# Editing a minibinder against a DUF1993 protein

The target was a DUF1993 domain-containing protein from Xylariales.

Target sequence: MTTLYDLTIPFLTNALKAEQHILAQAEAFAAEKSIPITELLEARLAPDMWPLSQQIVITALHSAMTVAKLTGVAPPQINFGPAPLEDCKKYLAETLELLASVTPESVNGKEAQVVGAMMGPGAEAQMKALDYVEGYLKPNVFFHITTLYDILRSKGAPLGKKDFLSTFVRIQG

Starting binder: MDPIEEFLKNSGSKDPPDMIMFQMDYMMESSGGDKELFRELRDLLVEIIKANPDKTPEEISQIFSKKAQELIKKKRQ

This is the structural model for those sequences.
Amino acid sequence: MTTLYDLTIPFLTNALKAEQHILAQAEAFAAEKSIPITELLEARLAPDMWPLSQQIVITALHSAMTVAKLTGVAPPQINFGPAPLEDCKKYLAETLELLASVTPESVNGKEAQVVGAMMGPGAEAQMKALDYVEGYLKPNVFFHITTLYDILRSKGAPLGKKDFLSTFVRIQG
Amino acid sequence: MDPIEEFLKNSGSKDPPDMIMFQMDYMMESSGGDKELFRELRDLLVEIIKANPDKTPEEISQIFSKKAQELIKKKRQ
């Protein structure tokens, strides 16, 4: 039977690993084209959308917050907002370590437990943990990964769908 | 009206208001449900908004992040 752990922790792990791979590709692209990496990290699709570095950091923050909501373990201190390259790498690596430390026992059985989320100004929403994972967490993570992928593509980075999908797709053989 | 709500309403930005809401949520989890620490963090955000009338939600979020970390660190000593 598919569990809340199965729906949550492998998903986040694969997503953050895809980001590590995409970020490594961005570094290689910047080096090849003699572009300062900060130019890519500061790039945005629109003036009021977050830059590449913040798109990366927010997925780590979402991951850590979800672990906190499901397990009760306080999330680590991660700076909000745009980050230098070394911080992007650090936050991804540290969050992957956090995810690796989560046990099925700390998560499973909580599918119907109520968690709170700040959904808008002056409002806290209450929702079942399963609904939080499937209807809030996953859409947000996919939104930000797609955005960071598209920022890099718009800058000419030689990314393809395989660079995004490779950590998710299980290939027999 | 709540000063945070008023600030977000007046910002005109579509995505950065979500950053402020997400920060508040993250700080709530960091507080371990400590209502007094949460209230102190909220008061801090209001003070930052008032002191920086021309800054965007993104800029306010960055200032808040730094100062909130210092506040949380002091409370956990």
């Amino acid at each position: 039977m598919t569990t809340l752990y199965d729906l949550t922790i492998p998903f986040l792990t694969n997503a953050l690993k895809a980001e590590q791979h995409i970020l490594a590709q961005a570094e290689a692209f910047a080096a090849e084209k003699s572009i300062p990496i900060t130019e890519l990290l500061e790039a945005r699709l629109a003036p009021d959308m977050w830059p590449l570095s913040q798109q990366i950091v927010i997925t780590a923050l979402h991951s850590a917050m979800t672990v906190a909501k499901l397990t009760g373990v306080a999330p680590p201190q991660i700076n909000f907002g745009p980050a230098p390259l070394e911080d992007c790498k650090k936050y991804l690596a540290e969050t992957l370590e956090l995810l690796a430390s989560v046990t099925p026992e700390s998560v499973n059985g909580k599918e119907a437990q109520v968690v709170g989320a700040m959904m808008g100004p002056g409002a806290e929403a209450q929702m079942k943990a399963l609904d939080y994972v499937e209807g809030y967490l996953k859409p947000n993570v996919f939104f930000h990964i797609t955005t960071l992928y598209d920022i890099l593509r718009s800058k000419g980075a030689p990314l393809g769908k395989k660079d995004f999908l490779s950590t998710f797709v299980r290939i027999q053989g | 009206m709540d000063p945070i709500e008023e600030f977000l309403k007046n910002s005109g930005s579509k995505d950065p208001p979500d950053m402020i809401m997400f920060q508040m949520d993250y700080m709530m989890e960091s507080s371990g449900g400590d209502k007094e620490l949460f209230r102190e963090l909220r008061d801090l955000l209001v003070e930052i908004i008032k002191a920086n009338p021309d800054k965007t939600p993104e800029e306010i979020s960055q200032i808040f992040s730094k100062k909130a970390q210092e506040l949380i660190k002091k409370k956990r000593q």

All structures and outcomes here came from computed predictions, not from measurements of binding.

## Helix 2 and the target's K69

The first variant, E5L+D25I+E58I+S65A, was expected to hurt badly. In helix 2, the binder's D25 had formed a salt bridge with target K69 and a hydrogen bond to the backbone of target M118, neither of which an isoleucine side chain can make. Binder E58 had also paired with target R44. The new complex could not be modelled reliably, so blaming the missing acids remained an inference.

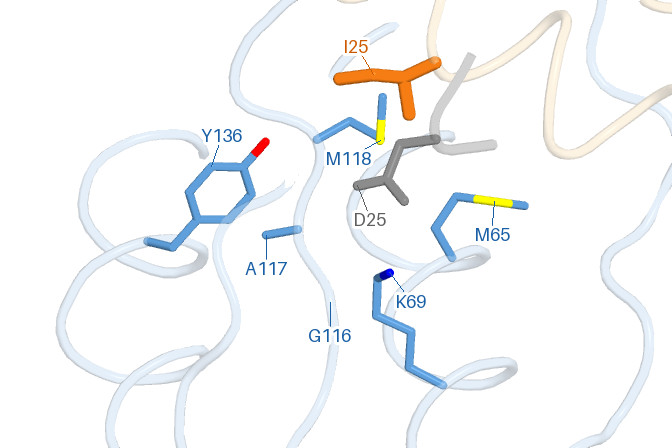
D25I near target M65, K69 and M118, with the old side chain gray, the new one orange and target residues blue. Here and below, any dashes link polar atoms that lie close in one sampled model; the discussion ignores those that don't recur across predictions.

L8Q+D15P+M19Q+D25T was also expected to do considerable harm, leaving the starting design as the incumbent. Threonine removed the same charge at position 25, while glutamine introduced a polar group where binder M19 had rested against target W50, I58 and F80. Again, no trustworthy binding arrangement emerged.

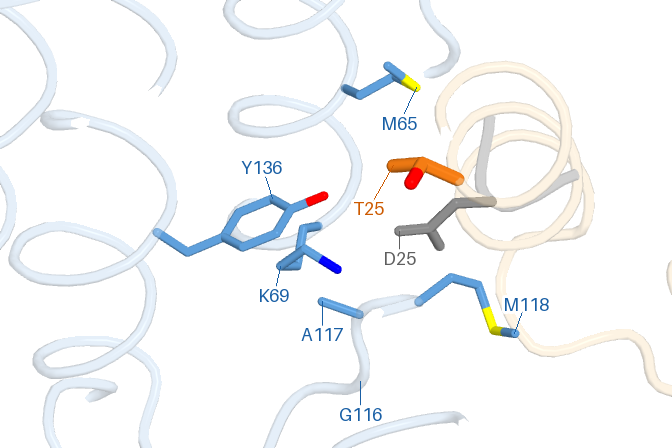
D25T beside target M65, K69 and M118.

## Around the target's F80, W50 and M118

S65Q, in helix 4, was expected to help and was carried forward. Serine had only grazed target N79 and F80, whereas glutamine lay against both and hydrogen-bonded to the F80 backbone. A longer polar side chain apparently reached a partner that serine could not.

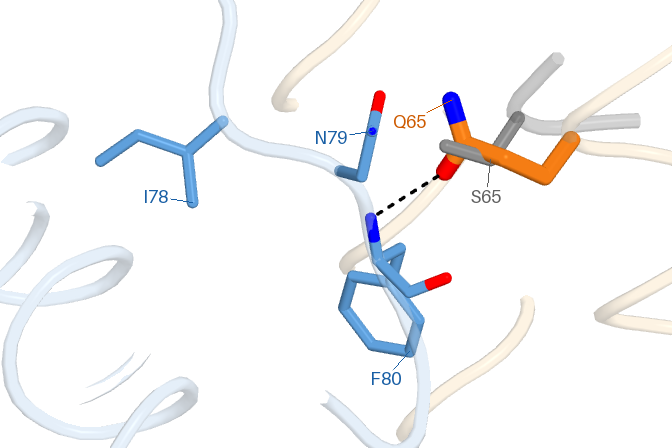
S65Q alongside target I78, N79 and F80.

In the loop before helix 2, P16N was expected to hurt severely and was dropped. Neither residue touched the target consistently, so direct contacts did not explain the result. The binder shifted, however, and its K14 lost a backbone hydrogen bond to target D48, suggesting an effect on loop shape.

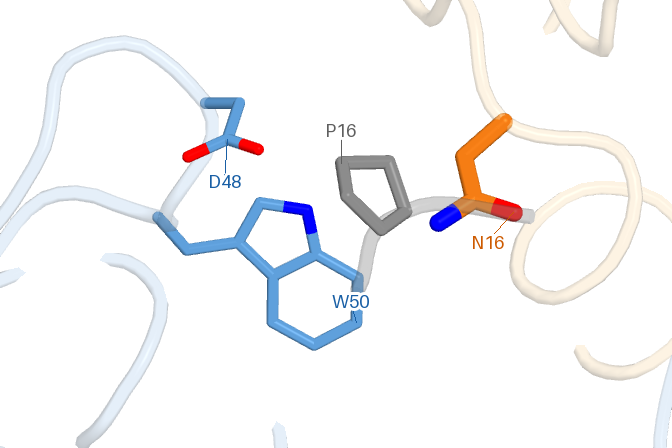
P16N with target D48 and W50.

M24V was expected to make little difference, and the incumbent stayed. The shorter valine gave up methionine's contact with target M118, and neighbouring binder D25 lost its hydrogen bond to that residue. Neither interaction seemed essential in this design.

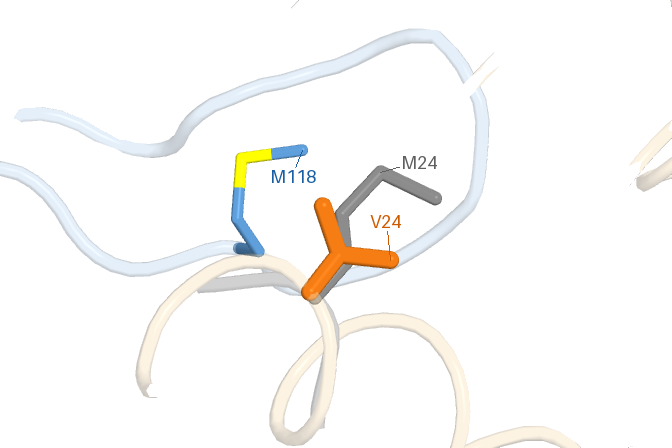
M24V next to target M118.

P16Q+M21F+D25E+E29R was expected to help, and it became the incumbent. Binder Q16 gained contact with target W50, while F21 added target M119 to the stretch of loop that methionine had covered. Binder E25 preserved the salt bridge to target K69, although R29 replaced another bridge to that lysine with a nearby positive charge. Better packing may have outweighed this repulsion, but no edit could be credited alone.

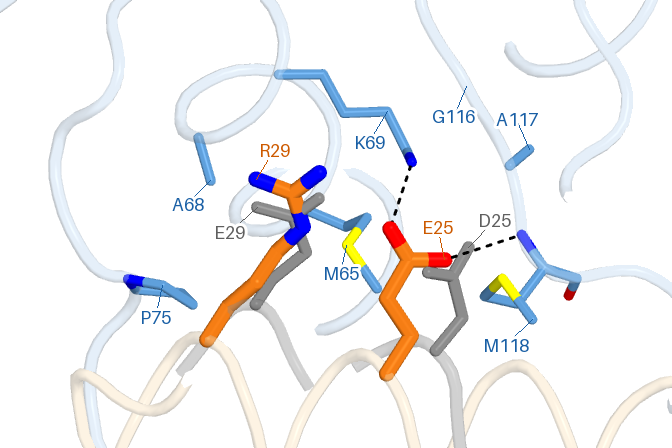
D25E and E29R among target M65, K69, P75 and M118.

M19L+I20L+M27Y+R42Y was expected to help further, and all four edits were kept. Binder L19 held on to target W50 and F80 but no longer met I58. Y27 brought a binder ring against target F80, where methionine had made no lasting contact. Binder L20 and Y42 had no regular target partners, but the unchanged D15 gained a hydrogen bond to the backbone of target W50. Aromatic packing or a better-seated loop could have contributed.

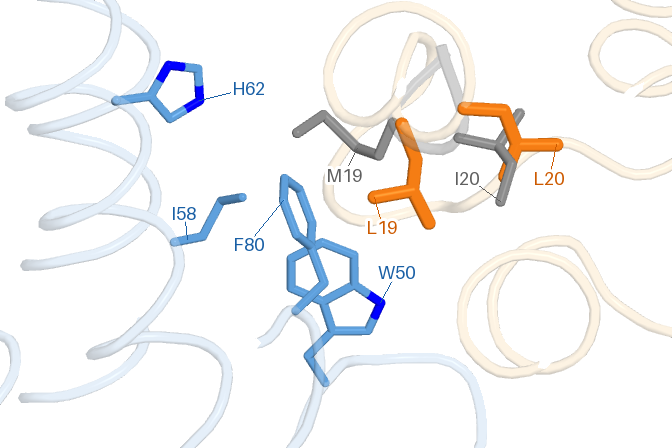
M19L and I20L with target W50, I58, H62 and F80.

## The contact face of helix 2

Reversing a charge with E25K was expected to hurt greatly. Glutamate had bridged to target K69, packed against M65 and hydrogen-bonded to the M118 backbone. Lysine lost these interactions and paired with target E124 instead, apparently a poor exchange. This single edit supported the idea that position 25 favored an acid, and E25 stayed.

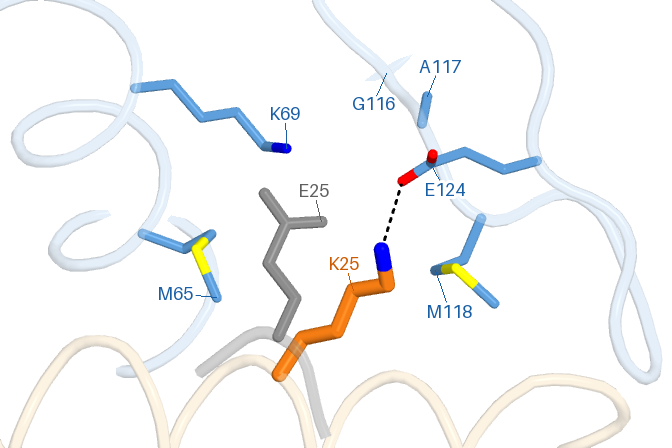
E25K with target K69, M118 and E124.

A large loss was also expected from D18E+L19E+F21R+Q62F. Binder E18 lacked aspartate's hydrogen bond to target Y136, and F62 lacked glutamine's bond to the backbone of target F80. Binder E19 abandoned target W50 and F80, plausibly because a charge suited those rings poorly. Although binder R21 found the backbone of target M119, the variant was discarded.

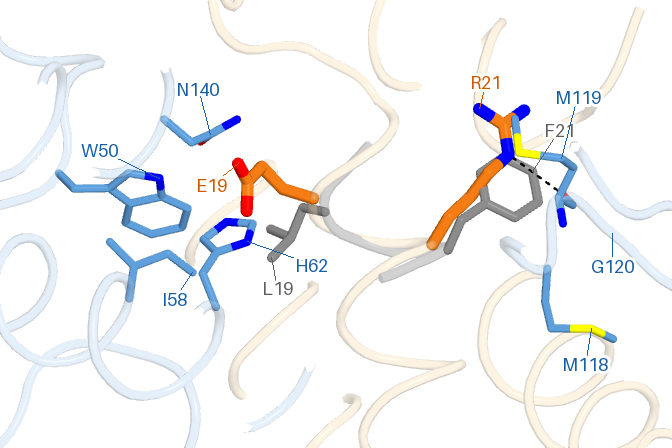
F21R and L19E near target W50, I58, F80 and M119.

D15L+Q16D+F22A+Q23M was expected to hurt substantially and was not kept. The ring of binder F22 had nestled among target L61, H62, M65 and F80, a largely hydrophobic patch that alanine scarcely reached. The hydrogen bonds from binder D15 to target W50, Q55 and H144 disappeared, as did those from binder Q16 to target H62 and Y136. The binder changed position, and either the lost ring or the altered loop could have been responsible.

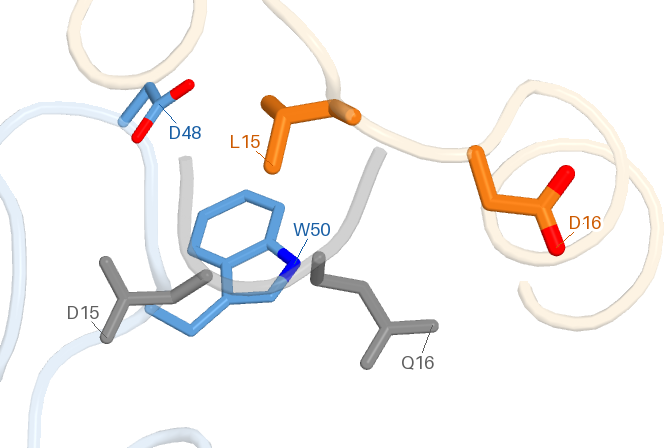
D15L and Q16D near target D48 and W50, with the old binder overlaid on the new pose.

With F21H+Y26W+F38Y+E58R, binding was expected to suffer, so the incumbent stood. Binder W26 retained tyrosine's hydrophobic neighbours but lost its hydrogen bond to the backbone of target P76. Binder R58 gave up target W50 and sat near the similarly charged target R44. New hydrogen bonds from binder H21 and Y38 to the target backbone at M119 and G120 apparently did not compensate.

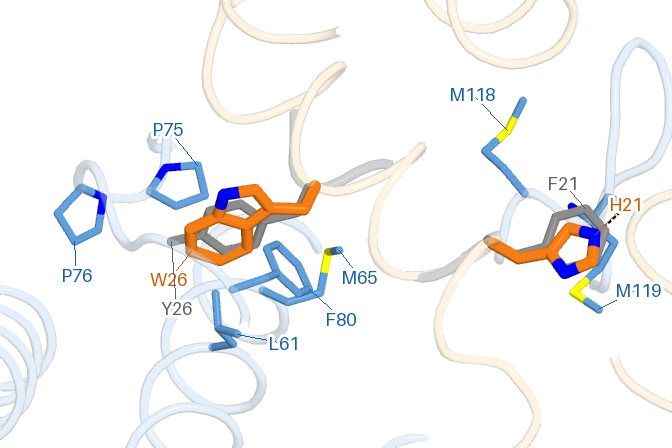
Y26W and F21H with target L61, M65, P76 and M119.

S30T was expected neither to help nor to hurt, and serine remained. It had leaned on target P75, whereas threonine only brushed A74, P75 and P76. That contact probably contributed little.

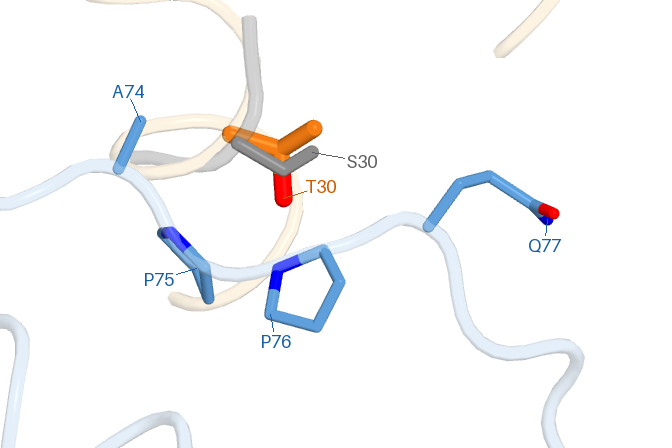
S30T beside target A74, P75, P76 and Q77.

## The loop leading into helix 2

Q16P+F22Q+E25D+R29E was expected to hurt heavily. Proline removed the hydrogen bonds to target H62 and Y136, and binder Q22 made only glancing contacts in place of phenylalanine's packing. Binder D25 and E29 both bridged to target K69, yet the incumbent held. Three edits restored starting residues, which made F22Q a natural suspect, though it was never tested alone.

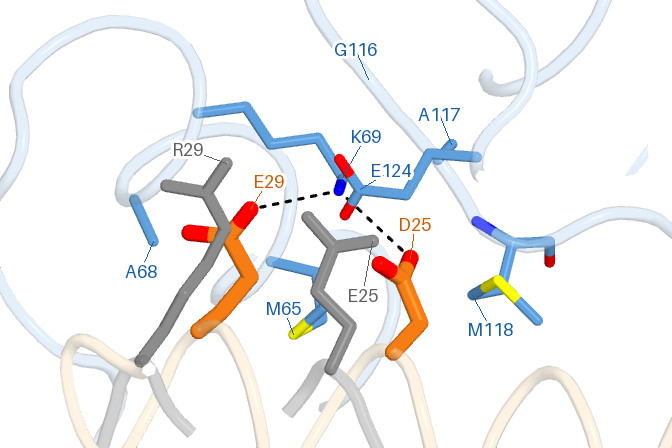
E25D and R29E near target M65, A68, K69 and M118.

The variant Q16K+L19Q+M28F+Q62L was expected to hurt and was set aside. Binder K16 bonded to the backbone of target D48 instead of to H62 and Y136. Binder Q19 lost its packing against target F80, and L62 could not hydrogen-bond to that residue's backbone as glutamine had. These losses seemingly outweighed a new contact between binder F28 and target M118.

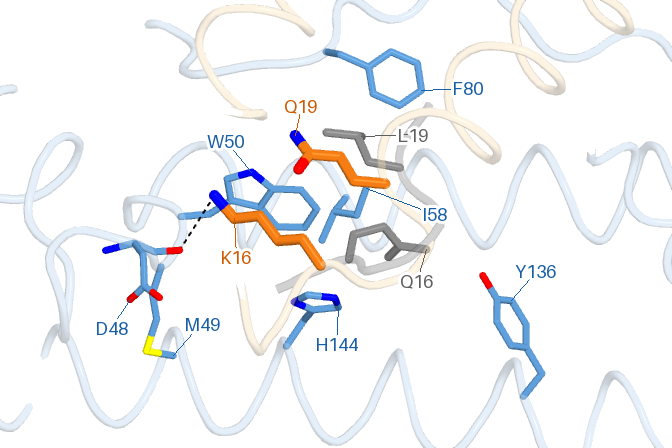
Q16K and L19Q with target D48, W50, F80 and Y136.

On its own, D18S was expected to hurt, so aspartate was retained. It had touched and hydrogen-bonded to target Y136, while the shorter serine found no consistent partner. Binder K14 and D15 also lost contacts along target D48 to W50, suggesting that D18 helped position the whole loop.

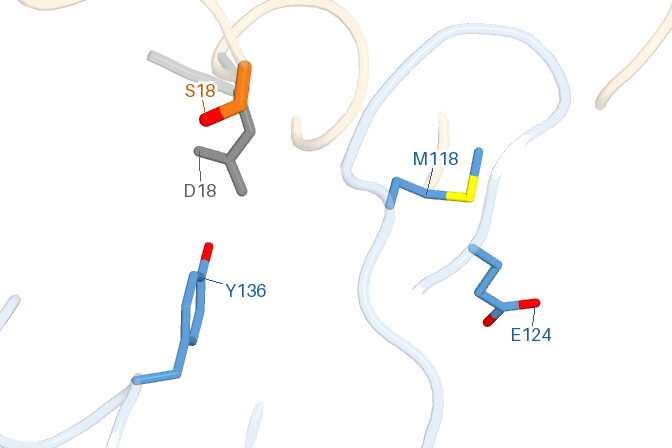
D18S with target M118, E124 and Y136.

## The interface as a whole

The best design emerged from the seventh variant and carried P16Q+M19L+I20L+M21F+D25E+M27Y+E29R+R42Y+S65Q. Together these edits were expected to help greatly relative to the start, and the interface was predicted with confidence.

Final binder: MDPIEEFLKNSGSKDQPDLLFFQMEYYMRSSGGDKELFRELYDLLVEIIKANPDKTPEEISQIFQKKAQELIKKKRQ

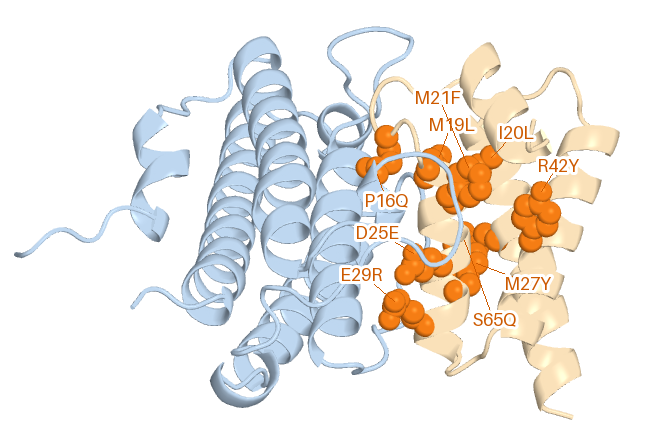
The final complex, with the target pale blue, the binder pale orange and side chains that differ from the start as orange spheres.

The predictions favored a hydrophobic face on helix 2, with binder F22 and Y26 against target L61, M65 and F80, and a nonpolar residue at position 19 against target W50 and F80. Aromatic residues at binder positions 21 and 27 accompanied gains, although all of this packing evidence came from combined edits.

Single edits gave clearer support to an acid at binder position 25 facing target K69, aspartate at 18 facing target Y136, and glutamine at 65 reaching the backbone of target F80. The favored design also kept binder D15, Q16 and Q62 as hydrogen-bonding partners, while positions 24 and 30 tolerated modest changes. The predictions argued against lysine at 25, asparagine at 16 and serine at 18, and, less directly, against polar residues at 19 or removing the ring at 22.